# Substitutions at the interface of a minibinder and a VOC domain protein

The binder covers a patch of a VOC domain-containing protein from Chloroflexota where strands present aromatic and aliphatic side chains. Loops and helices border these strands, and charged groups are scattered across the site. The binder is an 88-residue helical miniprotein whose third helix supplies most of the starting contacts.

Target sequence: MMRFKHYTIAVHDLGSAVQNYKNLFGMDALNEPQHNDIGNFDSVSMGYEGKTVLQLIQSSSEDTPVARLMRDRVNEFNPHGEGVYLLAFEADDPEELAHNIESHGGRITRIPGSTNFFVHPTSSNFGFMEIFPTPK

Starting binder sequence: RRRRRRRRRVRRRLLEILREEEKKNPNADPDEIMRIAGESYFEAVKSVSPGISDSDAANETRSFLLFLYYYDLEFDSLKDLIEFLESQ

Folding the sequences together gives this model.
Amino acid sequence: MMRFKHYTIAVHDLGSAVQNYKNLFGMDALNEPQHNDIGNFDSVSMGYEGKTVLQLIQSSSEDTPVARLMRDRVNEFNPHGEGVYLLAFEADDPEELAHNIESHGGRITRIPGSTNFFVHPTSSNFGFMEIFPTPK
Amino acid sequence: RRRRRRRRRVRRRLLEILREEEKKNPNADPDEIMRIAGESYFEAVKSVSPGISDSDAANETRSFLLFLYYYDLEFDSLKDLIEFLESQ
Repeated sequence: MMRFKHYTIAVHDLGSAVQNYKNLFGMDALNEPQHNDIGNFDSVSMGYEGKTVLQLIQSSSEDTPVARLMRDRVNEFNPHGEGVYLLAFEADDPEELAHNIESHGGRITRIPGSTNFFVHPTSSNFGFMEIFPTPK
Repeated sequence: RRRRRRRRRVRRRLLEILREEEKKNPNADPDEIMRIAGESYFEAVKSVSPGISDSDAANETRSFLLFLYYYDLEFDSLKDLIEFLESQ
């Protein structure tokens, strides 16, 4: 069985977005901004009573996958290309799920040393999915 | 400073591993590119940081694979992946 965990939104200005979600939805910033050195972005987890509902991320430069995706999404109604970046799900048995995906011709990217995997975008109608194990 | 030097060492080692993989299998199936990338990165991290835990190495590899995840449709060969990484 698989269930929704949280999603990630790429934003133009992390500080403004954090304040916006606090003001509009009453969410808390659950951590100080965290920097991902490899992806070169900053993130804040937003939610209620310590439980993450979503993550806001901002690219640290113009030369990241986050920045590239945002540039590709720019239009008259969305001048900075902000939007959903990644959907995270929990699975009770990630290996069983991975096997089922592959047995139906779907594609995944396994993460060495982890039970996590990404679902190839063409297999999920570009849902951009990462699968986590359900916490025990 | 030290983080930037380490990232450069990991990148250099990654490229060495990928170039050897390309020599062994110049016509690797496109479906194998991301698997090879992940395994090569994991190996590179452990080579540069021999004392790193598997969990920490996996976390770095996750970040690398997430970085590539949105470029996956553009890699038809190990050559394409190597050229992309060299341009970074």

All structures and changes in binding described here come from computation, and none has been measured experimentally. Each variant is built on the running best and compared with it, and substitutions always refer to the binder.

## Helix 3 and its neighbors

Variant 1 carries Y69L in helix 3 and is expected to enhance affinity over the starting design. Binder Tyr69 lies against target Phe118, His120, Pro121 and Phe128. Leucine keeps only the two phenylalanines, and nearby binder Leu65 loses its contact with target Phe118. A compact aliphatic side chain may fit these rings more easily than a phenol, although the contacts alone do not explain the gain. This variant becomes the running best.

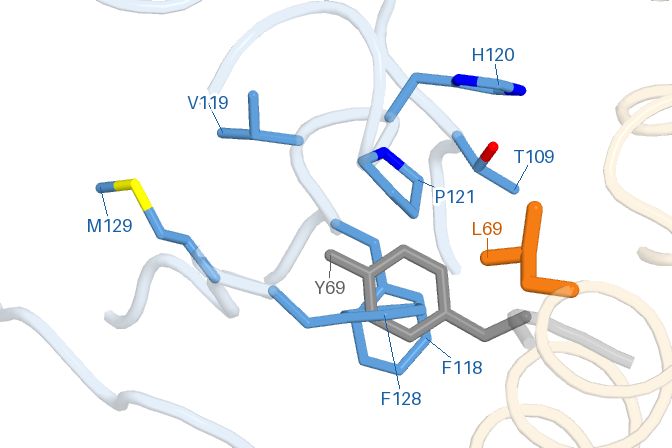
Y69L is shown with the old side chain in gray, the new one in orange, and target residues including Phe118, His120, Pro121 and Phe128 in blue. Only one of the repeated predictions is pictured each time, with dashes for its possible hydrogen bonds; the text follows the consensus of the predictions, so the two can differ.

Variant 2 combines M34S, Y41G and F42L in helix 2 with A58I in helix 3, and is computed to be strongly unfavorable. Ser34 only grazes target Thr109, where methionine rested, and Gly41 gives up the tyrosine's contact with target Ile38. Leu42 retains target Pro112 but loses Gly113, which binder position 58 still touches. Elsewhere, binder Leu66 and Leu69 both lose target Phe128. Reduced nonpolar bulk and a helix-weakening glycine are plausible causes, but no substitution is isolated. The set is discarded.

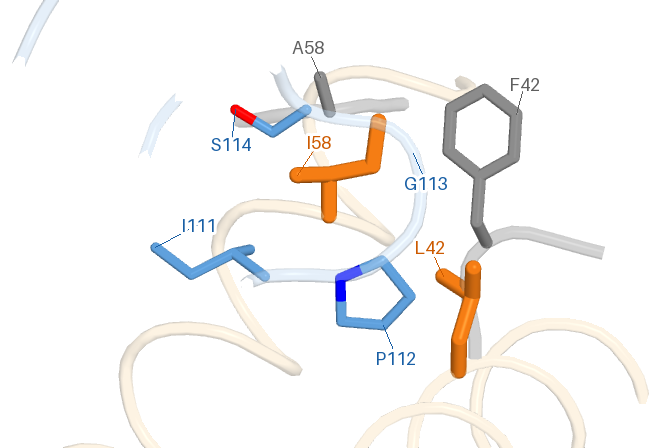
A58I and F42L are shown near target Ile111, Pro112, Gly113 and Ser114.

In variant 3, L73W and E74D, both in the loop after helix 3, are predicted to stabilize the complex. Like the leucine, Trp73 meets target His120, Pro121 and Phe126 and makes a backbone hydrogen bond to His120. Asp74 preserves the salt bridge to target Arg107 and adds a hydrogen bond to His120. The broader indole, the shorter acid or both may account for the gain, and both are carried forward.

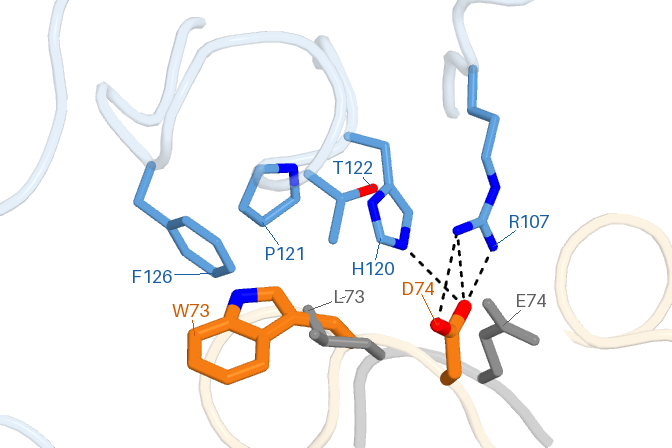
L73W and E74D appear beside target Arg107, His120, Pro121 and Phe126.

Variant 4 pairs S63T with Y70E in helix 3 and is expected to reduce affinity. Thr63 stays against target Ile38 but lacks the serine's hydrogen bond to Asn36. Binder Tyr70 touches target Pro65, Leu69, Tyr85 and Phe128 and forms hydrogen bonds with Arg68 and Tyr85. Glu70 retains only Tyr85, with a hydrogen bond, and Phe128. The cost may come from the lost interactions or from placing a carboxylate against aromatic rings. Neither substitution is kept.

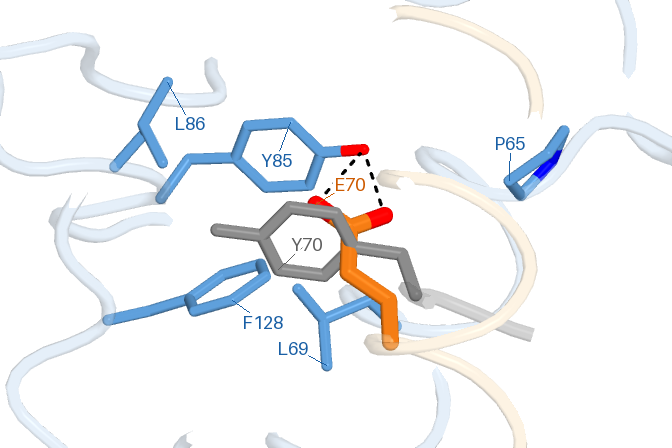
Y70E is shown among target Pro65, Leu69, Tyr85, Leu86 and Phe128.

Variant 5 introduces D54N, S63D, F67Q and Y70L along helix 3, a combination computed to be favorable. Position 54 remains at the fringe of target Gly113, and Asp63 keeps the serine's hydrogen bond to target Asn36 and its contact with Ile38. Gln67 lies against target Gly39, whereas phenylalanine met Pro65. Leu70 narrows the tyrosine's contacts to target Tyr85 and Phe128, and binder Met34 gains a contact with target Thr109.

Leu70 touches the same rings as Glu70 does in variant 4, which suggests that nonpolar character matters more here than reach. Neither variant isolates that position, however. All four substitutions enter the running best.

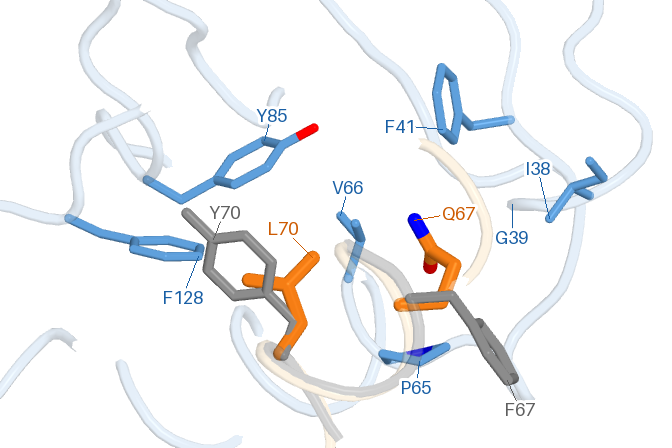
Y70L and F67Q are shown with target residues including Gly39, Pro65, Tyr85 and Phe128.

## The bordering loops and the aromatic center

For variant 6, with R7L in helix 1 and A58S in helix 3, predicted affinity is essentially unchanged. Leu7 gives up the arginine's salt bridge to target Asp37, while still touching that residue and reaching Ile38. Ser58 keeps the alanine's contact with target Gly113 and adds a hydrogen bond to the backbone of Pro112. The running best stays as it is.

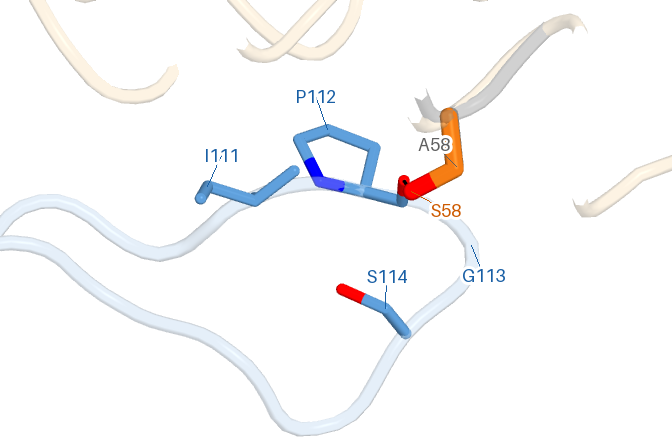
A58S appears next to the target segment from Ile111 to Ser114.

Variant 7 places L65E, Q67V, L69P and Y71T in helix 3 and is predicted to destabilize the complex severely. Glu65 exchanges target Thr109 for Phe118 and keeps Ile111, putting a charge among nonpolar groups. Pro69 scarcely reaches target Phe128, where leucine covered Thr109, Phe118 and Phe128. Val67 adds target Pro65, and Thr71 loses target Arg68. Binder Leu66 also trades target Phe128 for Phe41 and Tyr85. Proline cannot donate a helical hydrogen bond, so distortion and charge burial are likely contributors, though their shares are unknown. The variant is dropped.

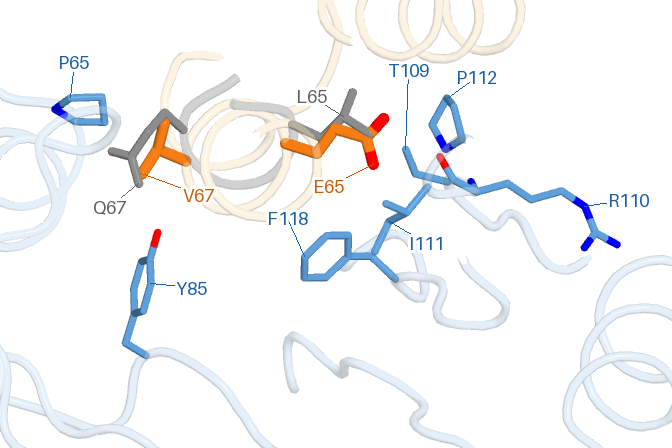
L65E and Q67V are shown with target residues including Pro65, Thr109, Ile111 and Phe118.

Variant 8 contains R7L alone and is expected neither to help nor to hurt. The salt bridge to target Asp37 again gives way to leucine contacts with Asp37 and Ile38, so the two arrangements appear to be of similar value. Arg7 is retained.

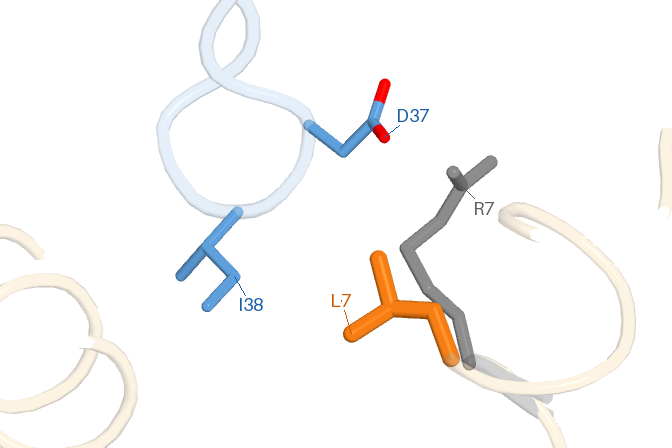
R7L is shown beside target Asp37 and Ile38.

Variant 9, Y71H near the end of helix 3, is computed to be neutral. Histidine preserves the contact with target Pro65 and the backbone hydrogen bond to Arg68, but no longer rests against that arginine. The tyrosine's extra packing therefore seems to contribute little. The running best keeps Tyr71.

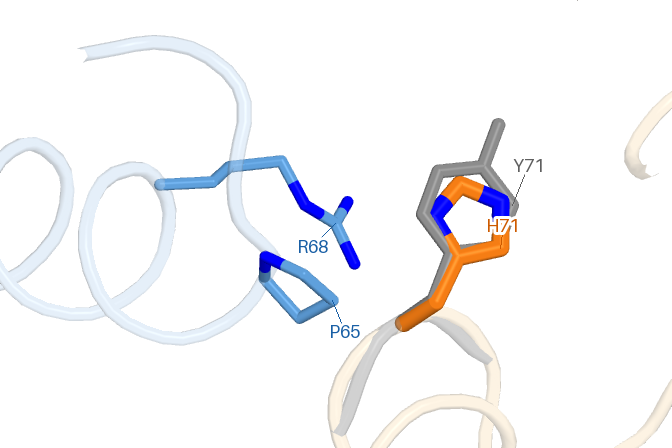
Y71H is shown with target Pro65 and Arg68.

With A58S alone, variant 10 leaves the predicted stability of the complex about the same. Serine still touches target Gly113 and again bonds to the Pro112 backbone. That bond may only repay the cost of removing water from the hydroxyl. Ala58 remains.

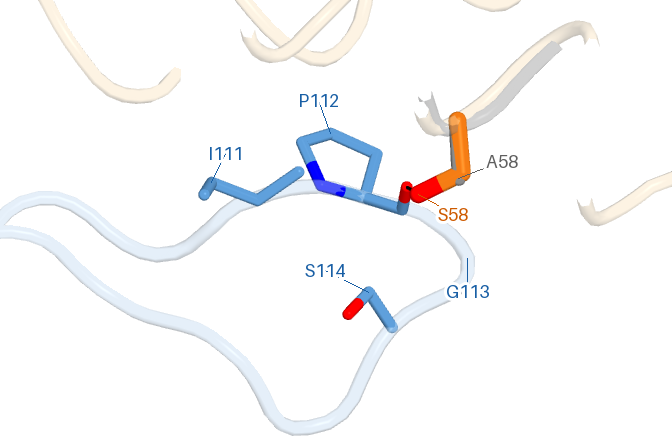
A58S is drawn alongside target Ile111, Pro112, Gly113 and Ser114.

## Helix 2, the charged contacts and the periphery

Variant 11 makes the helix 2 substitution G38M, which is expected to reduce affinity sharply. Binder Gly38 has only a glancing contact with target Pro112, and methionine packs directly against that proline. However, packing is lost between binder Asp31 and target Arg107, binder Met34 and target Thr109, and binder Thr61 and target Pro112. The added bulk probably wedges the surfaces apart where glycine permits a close approach. Gly38 is kept.

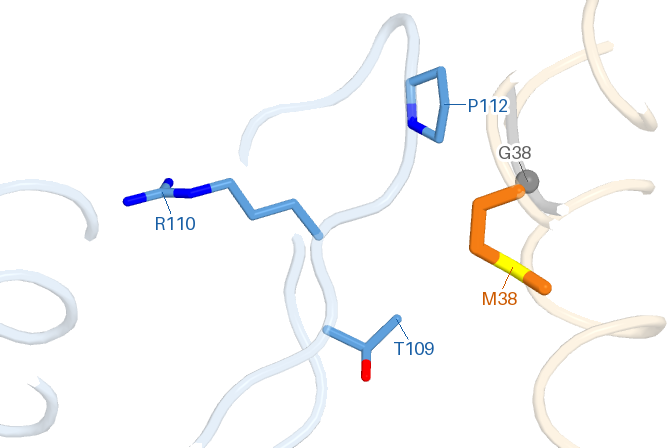
G38M is shown near target Thr109, Arg110 and Pro112.

Variant 12 joins R4K in helix 1 to Y71H, with no appreciable change in expected affinity. Neither arginine nor lysine at position 4 engages the target consistently. His71 here keeps the backbone hydrogen bond to target Arg68 and forms another hydrogen bond to it, perhaps offsetting the lost packing against Pro65 and Arg68. The pair is not adopted.

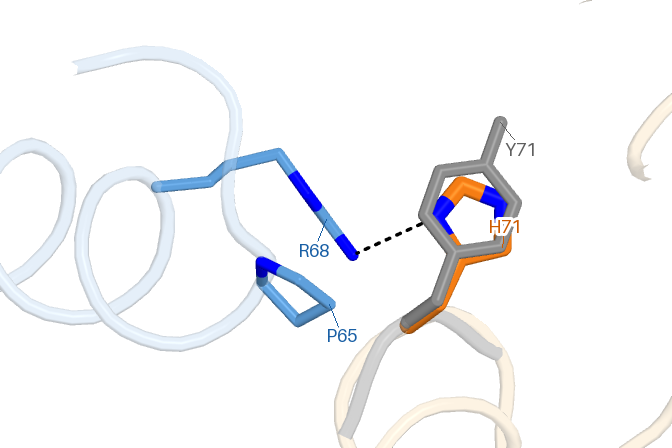
Y71H appears beside target Pro65 and Arg68.

Variant 13 combines R62W in helix 3 with D74F in the following loop and is expected to hurt greatly. In the running best, Arg62 lies along target Ile111, Phe118 and Glu130 and pairs with the glutamate's charge. Asp74 forms a salt bridge with target Arg107 and a hydrogen bond with His120. The new residues cannot be placed reliably, so their contacts are unknown. Neither aromatic side chain can form a salt bridge, which is a plausible explanation, but their effects cannot be separated. Both substitutions are rejected.

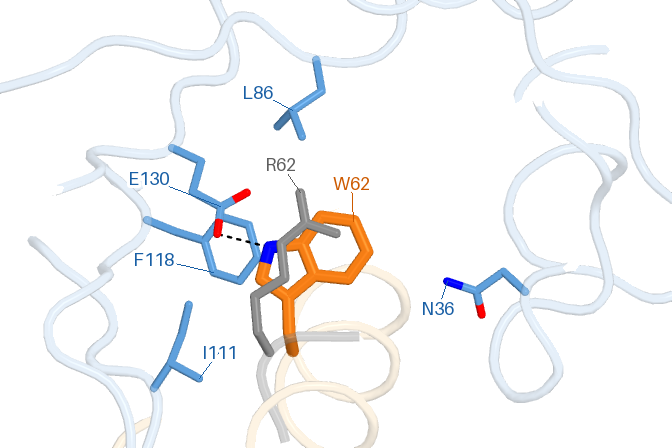
R62W is drawn with target Asn36, Leu86, Ile111, Phe118 and Glu130.

Variant 14, S47E in helix 2, is computed to make little difference. Neither serine nor glutamate has a lasting contact with the target, consistent with a position outside the interface. Ser47 stays.

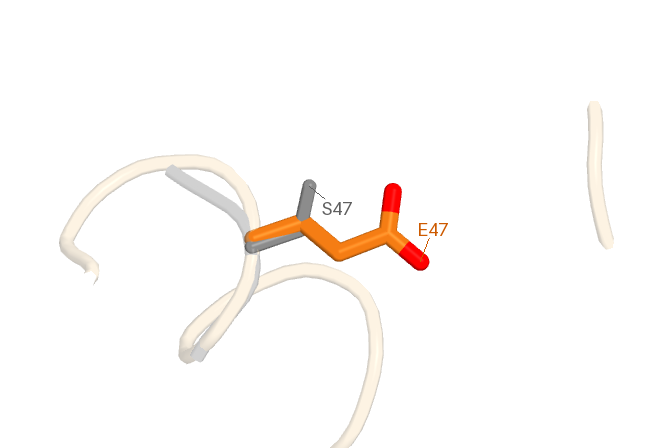
S47E is shown with no target residue close enough to be drawn.

Variant 15 carries R35A in helix 2 with A58S, L70P and Y71H in helix 3, and is predicted to destabilize the complex. Position 35 has no persistent target contact in either form. Ser58 again bonds to target Pro112, and His71 retains only packing against target Arg68. Pro70 loses target Phe128 and merely brushes Tyr85, while binder Leu66 loses target Leu86 and binder Trp73 loses target Phe126. Because A58S and Y71H are each neutral alone, disruption of helix 3 by proline is the likeliest cause, although R35A or a combined effect is not excluded. The running best is unchanged.

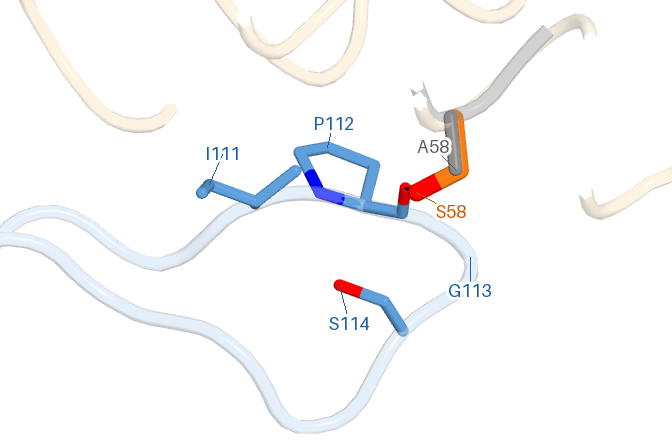
A58S is shown by target Ile111, Pro112, Gly113 and Ser114.

Variant 16 has R4K alone and is expected to leave affinity about where it is. The exchange conserves positive charge at a helix 1 position that has no regular partner on the target. It is not carried forward.

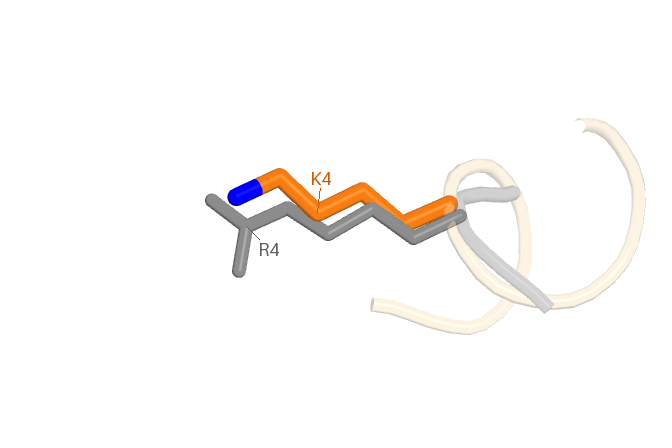
R4K appears without target residues, as none lies close enough to draw.

## The interface as a whole

The best design overall is variant 5, which carries D54N, S63D, F67Q, Y69L, Y70L, L73W and E74D. It is computed to be far more favorable than the starting design, and its interface is predicted with confidence.

Final binder sequence: RRRRRRRRRVRRRLLEILREEEKKNPNADPDEIMRIAGESYFEAVKSVSPGISNSDAANETRDFLLQLLLYDWDFDSLKDLIEFLESQ

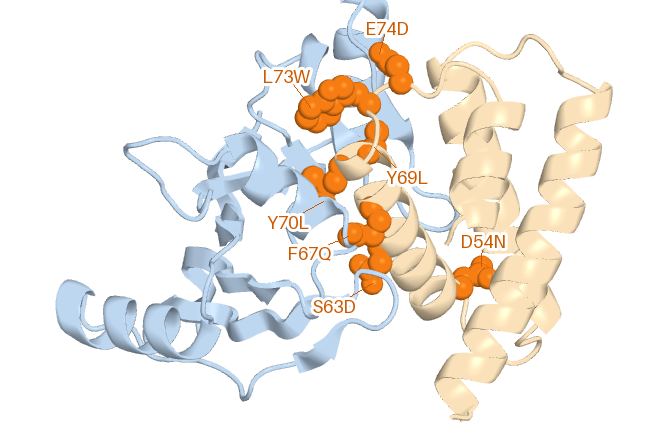
The final complex is shown with the target in pale blue, the binder in pale orange and the side chains that differ from the start as orange spheres.

The predictions favor an intact helix 3 that presents leucines at binder positions 65, 66, 69 and 70 to the target surface formed by Tyr85, Leu86, Thr109, Ile111, Phe118 and Phe128. Only at position 69 is leucine's advantage shown in isolation. Beyond the helix, they favor Trp73 against target His120, Pro121 and Phe126, together with Asp74 beside target Arg107 and His120. The preferred design also pairs binder Arg62 with target Glu130, offers target Asn36 a hydrogen-bonding partner at position 63, and keeps large hydrophobic side chains at positions 34, 41 and 42, with glycine at 38.

Binder positions 4, 7, 47, 58 and 71 tolerate the substitutions R4K, R7L, S47E, A58S and Y71H without predicted gain. The predictions disfavor methionine's bulk at position 38. On the less direct evidence of combined substitutions, they also disfavor proline in helix 3, glutamate on its nonpolar face, smaller side chains on the contact face of helix 2, and aromatic replacements for the salt bridges at positions 62 and 74.